Designing a minibinder for a Micromonospora crystallin domain protein

The target is the Streptomyces killer toxin-like beta/gamma crystallin domain-containing protein from Micromonospora.

Target sequence: MGVNAILKKAAIGVAAAATLTAGTVVATAGPAAAAMGQGRVQLCSQGNYWSYLEYTGTYLSSYRVAPGSCGKWDIPAGTYQIEVRGMFNTSSSTFWMGSFAASASSNPGWKVYTRGTTANGGQDAWWYATQS

Starting binder sequence: MKIVIVNAGGKEIARFVLDEDDDDIKIKPTINKPENVKLSIKEFKEDIKDFLTEKEQKVVLEAFEKVLKEINQ

Here is the predicted structure of the unmutated complex.
Amino acid sequence: MGVNAILKKAAIGVAAAATLTAGTVVATAGPAAAAMGQGRVQLCSQGNYWSYLEYTGTYLSSYRVAPGSCGKWDIPAGTYQIEVRGMFNTSSSTFWMGSFAASASSNPGWKVYTRGTTANGGQDAWWYATQS
Amino acid sequence: MKIVIVNAGGKEIARFVLDEDDDDIKIKPTINKPENVKLSIKEFKEDIKDFLTEKEQKVVLEAFEKVLKEINQ
């Protein structure tokens, strides 16, 4: 009865393929702009500052997203909340912008849009998120 | 069902849950009044076109304008 384990085995090949699959399938091809896929999150930085996500329940965060740009990623397993953070323009400091419940099981996934400015210690920054 | 969350100053200031069970769109707004925060309905209006129908947009925008009115008081 270990057939299933054996079929998964090409373990070295599977690990390399899994890495490639994670890099190629997730990173390259989405269908035309539609609802965010299950367990995916998009962040668009639309204020005058870089922003990024932290995944509560893990030690992971997203890449930083420059003003005017977007990024998309899988929500890591173990995540139960996504925290939104902005980066000040005049220092290496960051500021917390709040959070929302999300996980790798979110279906559809989430789109997050950061707006505003870093003025007033980040209080002029805002964001909205949609699951649709 | 669709969900739109708006957060400012680190606080969830509004949450719109759109449920269309019987042709009615139901919204449950939660409003927290953050201090000294500016929100732009113009930018929000453009962005929601990507994920809401025109009917949903109308209901959400009316609710968002109410949020702005309460914030500016």

Every structure here is modeled, so read each effect on binding as a prediction rather than a measurement.

In the starting binder, Lys2 rests against target Ser132, while Asp47 touches target Tyr113, hydrogen-bonds to Tyr128 and forms a salt bridge with Arg115. Is K2R/D47L predicted to improve binding, or is it a liability? It's a serious liability. Arg2 still meets Ser132, but Leu47 only packs against target Trp126 and Tyr128. Losing the aspartate's polar bonds is a likely cause, though the two substitutions are not separated here.

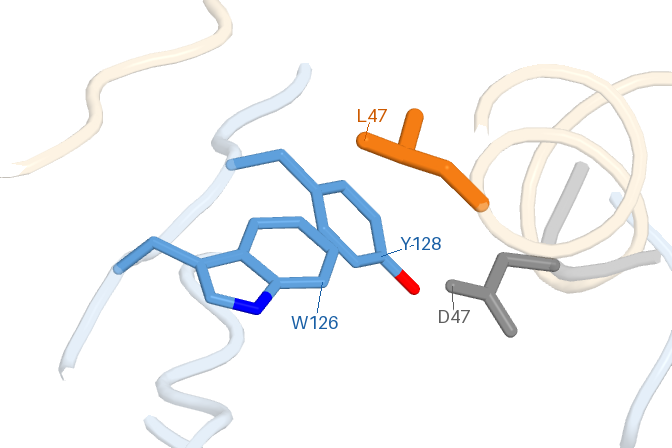
D47L beside target Trp126 and Tyr128, with the old side chain overlaid in gray, the new one orange and target residues blue. Dashes in these pictures mark polar contacts in a single prediction; some don't hold up in repeat predictions, and the text doesn't count them.

Met1, in the binder's first strand, grazes target Gln131, and Val4 grazes target Ala129 and Thr130. Which better describes M1Y/V4Q in the model: a stronger binder than its parent, the best design so far, or a weaker one? A much weaker one. It cannot be placed reliably on the target, and the faint original contacts don't explain why.

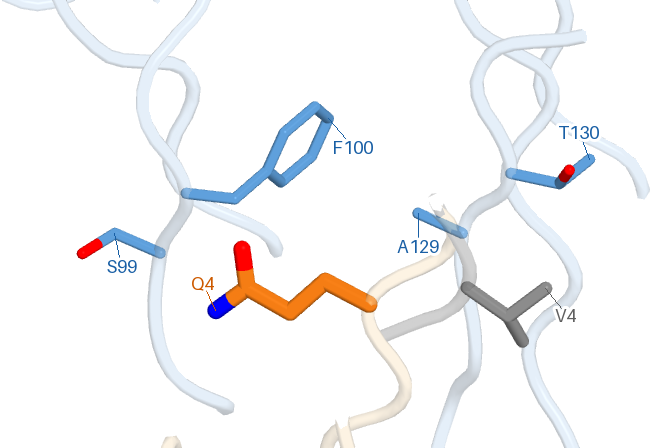
V4Q overlaid on the parent's pose, near target Ser99, Phe100, Ala129 and Thr130.

Binder loop residue Asn7 lies against target Trp127 and pairs with its backbone, while binder Pro34 has no lasting contact. What's the predicted verdict on N7G/P34I? Indifferent: no real change, so the parent stays. Gly7 only brushes the target, and Ile34 remains unengaged. The binder shifts, and new backbone bonds from its Lys2 and Val4 may offset the loss.

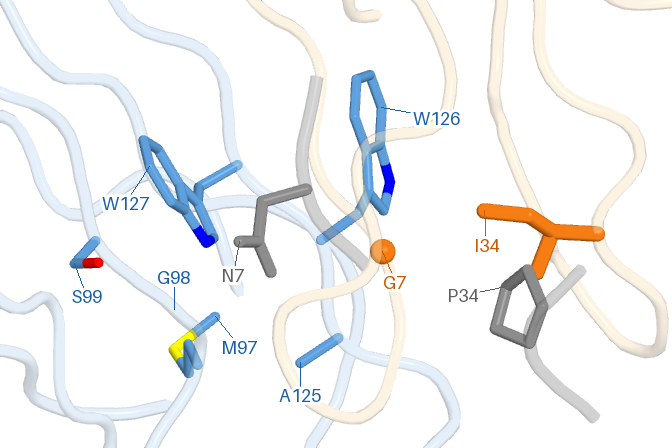
N7G/P34I, with target Met97, Ala125, Trp126 and Trp127.

Consider V6F/E43G. Val6, in the binder's first strand, leans on target Trp126, and Glu43, in its first helix, forms a salt bridge with target Arg115. Does this pair raise, lower or preserve predicted binding? It raises it, and the variant becomes the parent. In a shifted pose, Phe6 lies against target Trp127 and pairs with its backbone, binder Ile5 meets Trp126, and the Gly43 backbone bonds to Arg115. The strand may be better seated, though either substitution could be responsible.

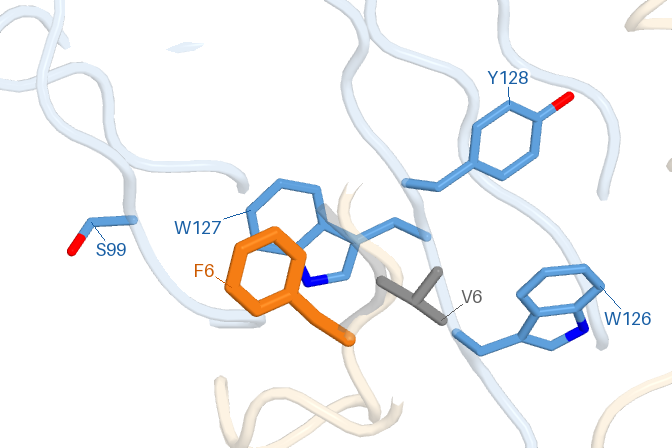
V6F, with target Ser99, Trp126, Trp127 and Tyr128.

Binder Lys38, in a loop, touches target Asp124 and bonds through its own backbone to target Trp126. Phe44, on the binder's first helix, sits against target Trp126 and Tyr128. Is K38E/F44R expected to help binding or hurt it? It hurts badly, leaving no dependable pose. Glutamate may repel Asp124, and arginine may suit the aromatic patch poorly.

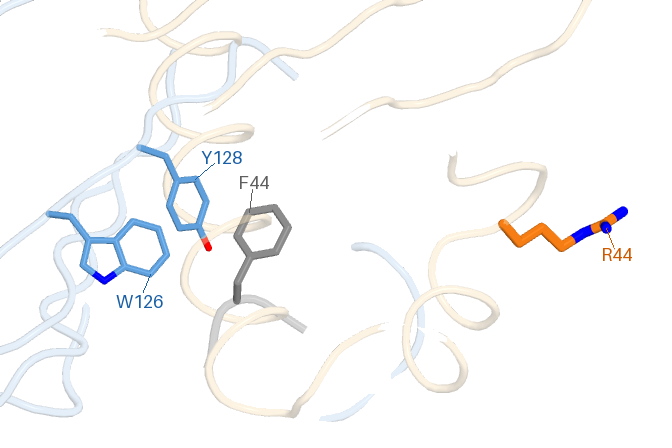
F44R overlaid on the parent's pose, near target Trp126 and Tyr128.

F44Y alone adds a hydroxyl to the binder ring that meets target Trp126 and Tyr128. Is this variant modeled as a stronger or a weaker binder? A far weaker one, with no convincing placement. The site probably lacks room, or a hydrogen-bond partner, for the hydroxyl.

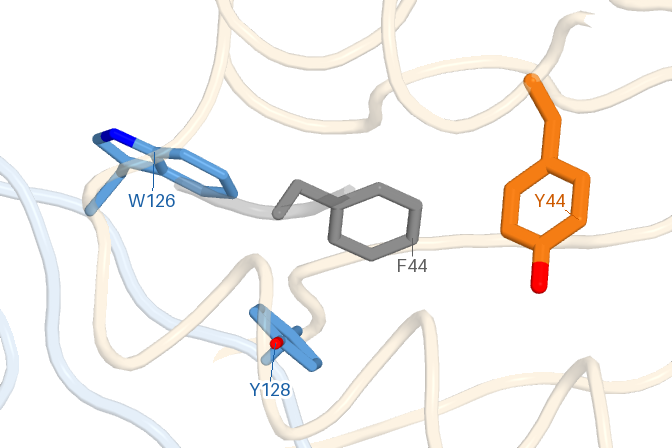
F44Y overlaid on the parent's pose, near target Trp126 and Tyr128.

Farther along that helix, binder Phe51 contacts target Lys111, Tyr113, Tyr128 and Thr130. What's the computed verdict on F51Y? Unfavorable: much weaker binding. The model settles on no clear complex, which suggests that this ring also needs a nonpolar tip, since burying an unpaired hydroxyl is costly.

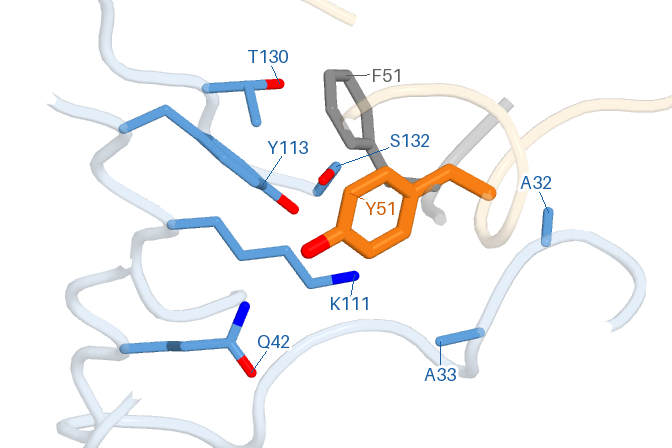
F51Y overlaid on the parent's pose, near target Lys111, Tyr113 and Thr130.

Consider D47H, which replaces the binder aspartate held among target Tyr113, Arg115 and Tyr128. Does it raise, lower or preserve predicted binding? It lowers it sharply, and the pose becomes uncertain. Histidine is bulkier and lacks the negative charge, so it presumably cannot replace the salt bridge to Arg115.

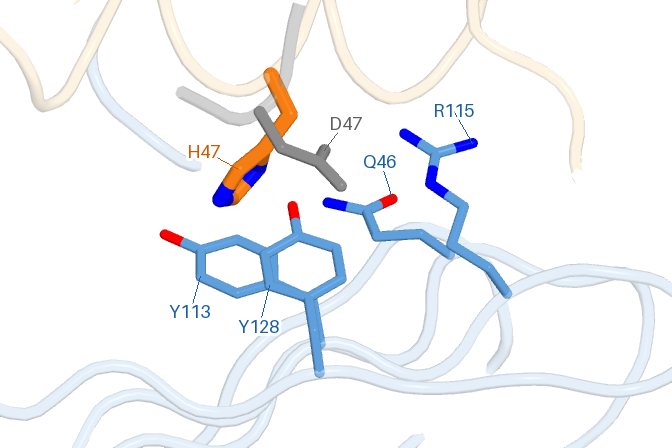
D47H overlaid on the parent's pose, near target Gln46, Tyr113, Arg115 and Tyr128.

Binder Phe6 lies against target Trp127, and binder loop residue Leu39 against target Trp126. Does F6M/L39F improve modeled binding, or is it a liability? It's a major liability, and no trustworthy pose emerges. Methionine gives up an aromatic ring, while phenylalanine may crowd Trp126. Either could account for the result.

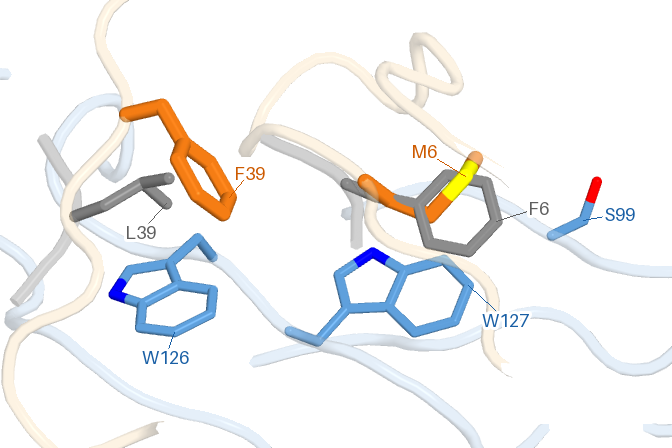
F6M/L39F, with target Ser99, Trp126 and Trp127.

F6L/D50I replaces the same binder ring at target Trp127, along with binder helix residue Asp50, which only skims target Ala32, Ala33, Lys111 and Tyr113. Is the predicted result a stronger binder than the parent, or a weaker one? A much weaker one, without a well-defined pose. Leucine may be a poor stand-in for the flat ring, although removing the charge at position 50 could also matter.

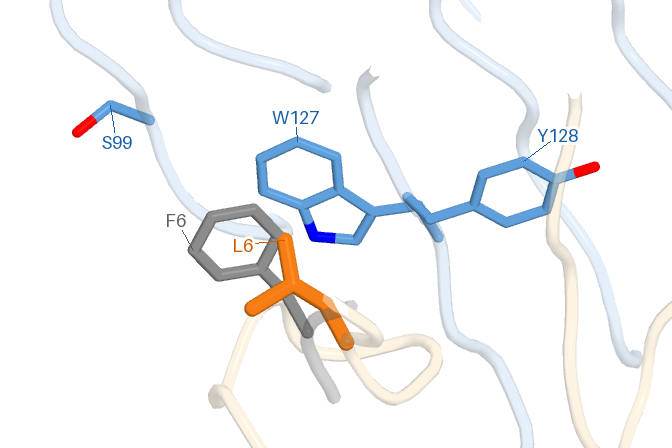
F6L overlaid on the parent's pose, near target Ser99, Trp127 and Tyr128.

Binder Lys38 touches target Asp124, and its backbone bonds to target Trp126. What's the predicted verdict on K38R, which keeps the charge? Unfavorable: far weaker binding. Arg38 gains a salt bridge with Asp124 but loses the bond to Trp126. The loop's placement may matter more than an added charge pair.

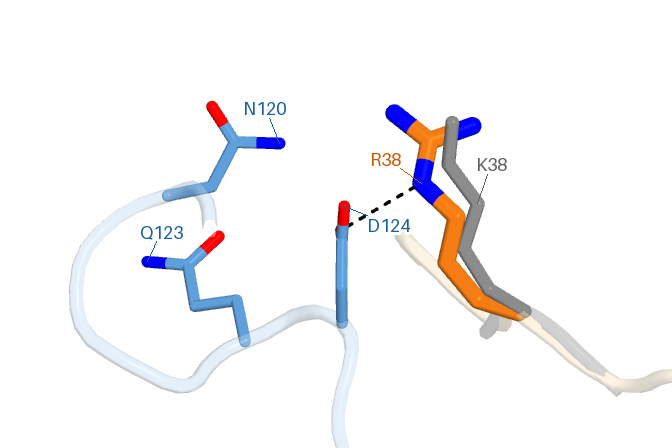
K38R, with target Asn120, Gln123 and Asp124.

Consider K2I/V4I, in the binder's first strand. Lys2 touches target Trp110 and makes a backbone bond to target Thr130, while Val4 pairs with the backbone of target Ala129. Does computed binding rise, fall or hold? It rises, and both substitutions are carried forward. Those backbone bonds persist, and Ile2 also pairs with target Gln131, though it no longer packs against Trp110. Isoleucine favors extended strands, so the substitutions may steady the pairing.

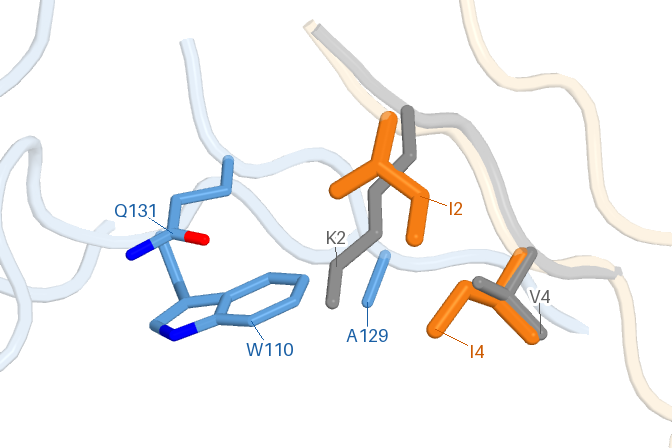
K2I/V4I, with target Trp110, Ala129 and Gln131.

Binder Gly9, in the loop after that strand, makes only glancing contact with target Trp96 and Met97. Is G9N predicted to improve binding, or is it a liability? It improves binding and joins the parent. Asn9 itself hardly engages the target, but binder Asn36 now nestles against target Gln123 and hydrogen-bonds to it. The benefit seems indirect, perhaps through better-ordered loops.

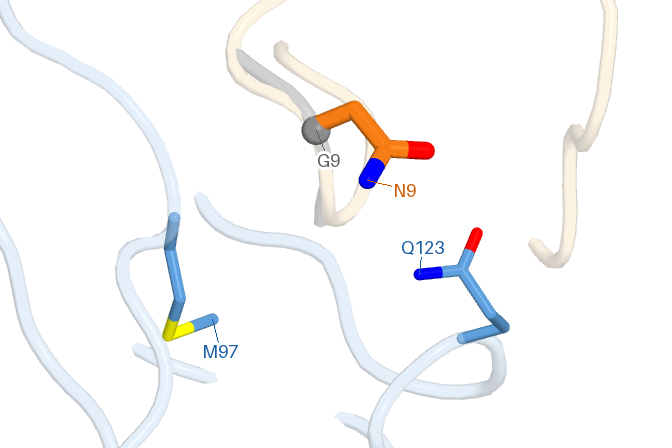
G9N, with target Met97 and Gln123.

N36D puts a charge on that binder asparagine, which bonds to both the backbone and the side chain of target Gln123. Should we expect a stronger binder or a weaker one? A weaker one, according to the model. Asp36 keeps no steady contact, and binder Lys38 loses its bond to target Trp126. Unlike asparagine, aspartate has no side-chain hydrogen to donate, which likely releases Gln123.

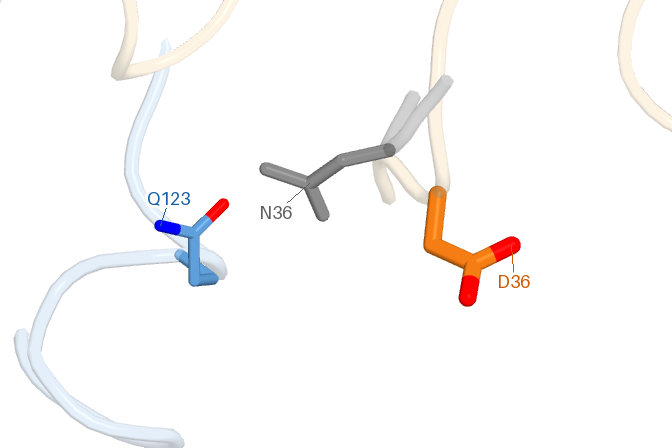
N36D, with target Gln123.

Binder Phe6 still rests on target Trp127 and pairs with its backbone. What's the modeled verdict on F6V, which restores the starting residue? Unfavorable: much weaker binding. Val6 keeps both kinds of contact, but binder Asn7 loses its bond to Trp127, and binder Asn36 its bonds to target Gln123. This isolates the value of phenylalanine in the current parent, where its ring may hold the nearby loops in position.

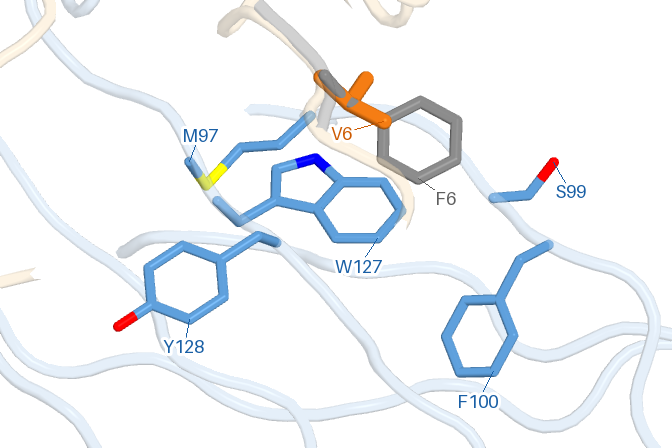
F6V, with target Met97, Ser99, Phe100, Trp127 and Tyr128.

Consider M1S/N9W. Binder Met1 sits against target Ser132, and binder Asn9 brushes target Trp96, Met97 and Gln123. Does the pair raise, lower or preserve predicted binding? It lowers it. Ser1 scarcely reaches the target, and Trp9 presses on Gln123, which loses a hydrogen bond with binder Asn36. The bulky ring may disturb that bond, though losing methionine could contribute.

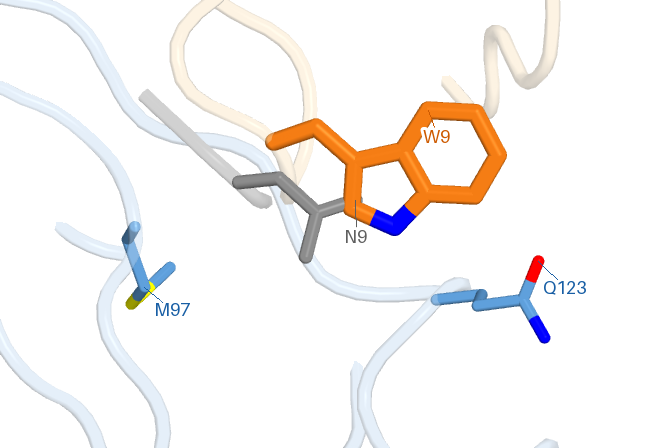
N9W, with target Met97 and Gln123.

Binder Asp47 retains its contacts with target Tyr113, Arg115 and Tyr128. Does D47L on its own improve computed binding, or is it a liability? It's a severe liability, leaving no reliable pose. Leucine has a similar branched shape but offers neither the salt bridge nor the hydrogen bond. As with histidine, the missing carboxylate is the likely cause.

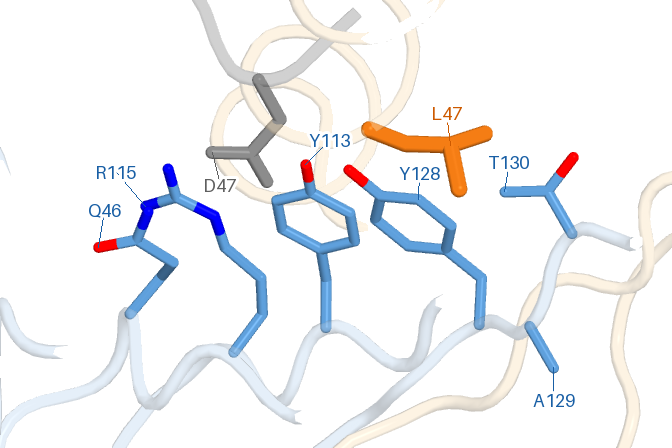
D47L overlaid on the parent's pose, near target Tyr113, Arg115 and Tyr128.

The best design overall carries K2I/V4I/V6F/G9N/E43G. It is predicted to bind far better than the starting design, and its interface is modeled with confidence.

Final binder sequence: MIIIIFNANGKEIARFVLDEDDDDIKIKPTINKPENVKLSIKGFKEDIKDFLTEKEQKVVLEAFEKVLKEINQ

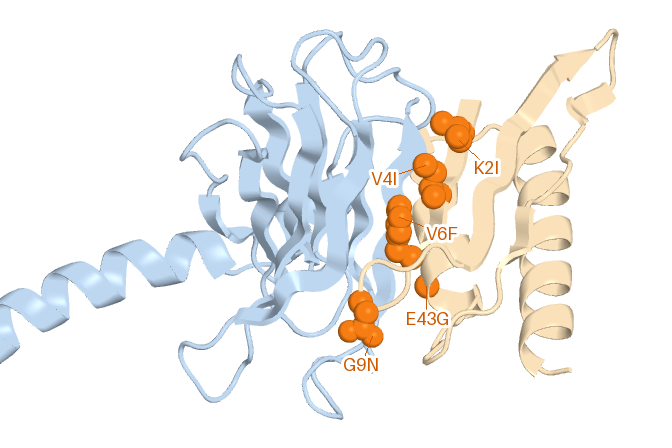
The final complex, with the target pale blue, the binder pale orange and side chains that differ from the start as orange spheres.

What does this target want from a binder? The predictions favor a first strand that pairs with the backbone of target Trp127, Ala129 and Gln131, with phenylalanine at binder position 6 and strand-forming isoleucines at 2 and 4, which were tested only together. On the binder's first helix, they favor nonpolar rings at 44 and 51 against target Trp126, Tyr128 and Tyr113, and aspartate at 47 to engage target Arg115 and Tyr128. Glycine at 43 is compatible, though its own contribution is unknown. In the binder's loops, they favor asparagines at 9 and 36 near target Gln123, and keeping Lys38 and probably Leu39 beside target Trp126.

The predictions argue against adding hydroxyls at binder positions 44 or 51, removing the carboxylate at 47, replacing the ring at 6 with an aliphatic side chain, or putting an acid at 36. Even a conservative substitution that gains a contact, such as arginine at 38, can weaken modeled binding, so each new contact needs weighing against the hydrogen bonds it displaces.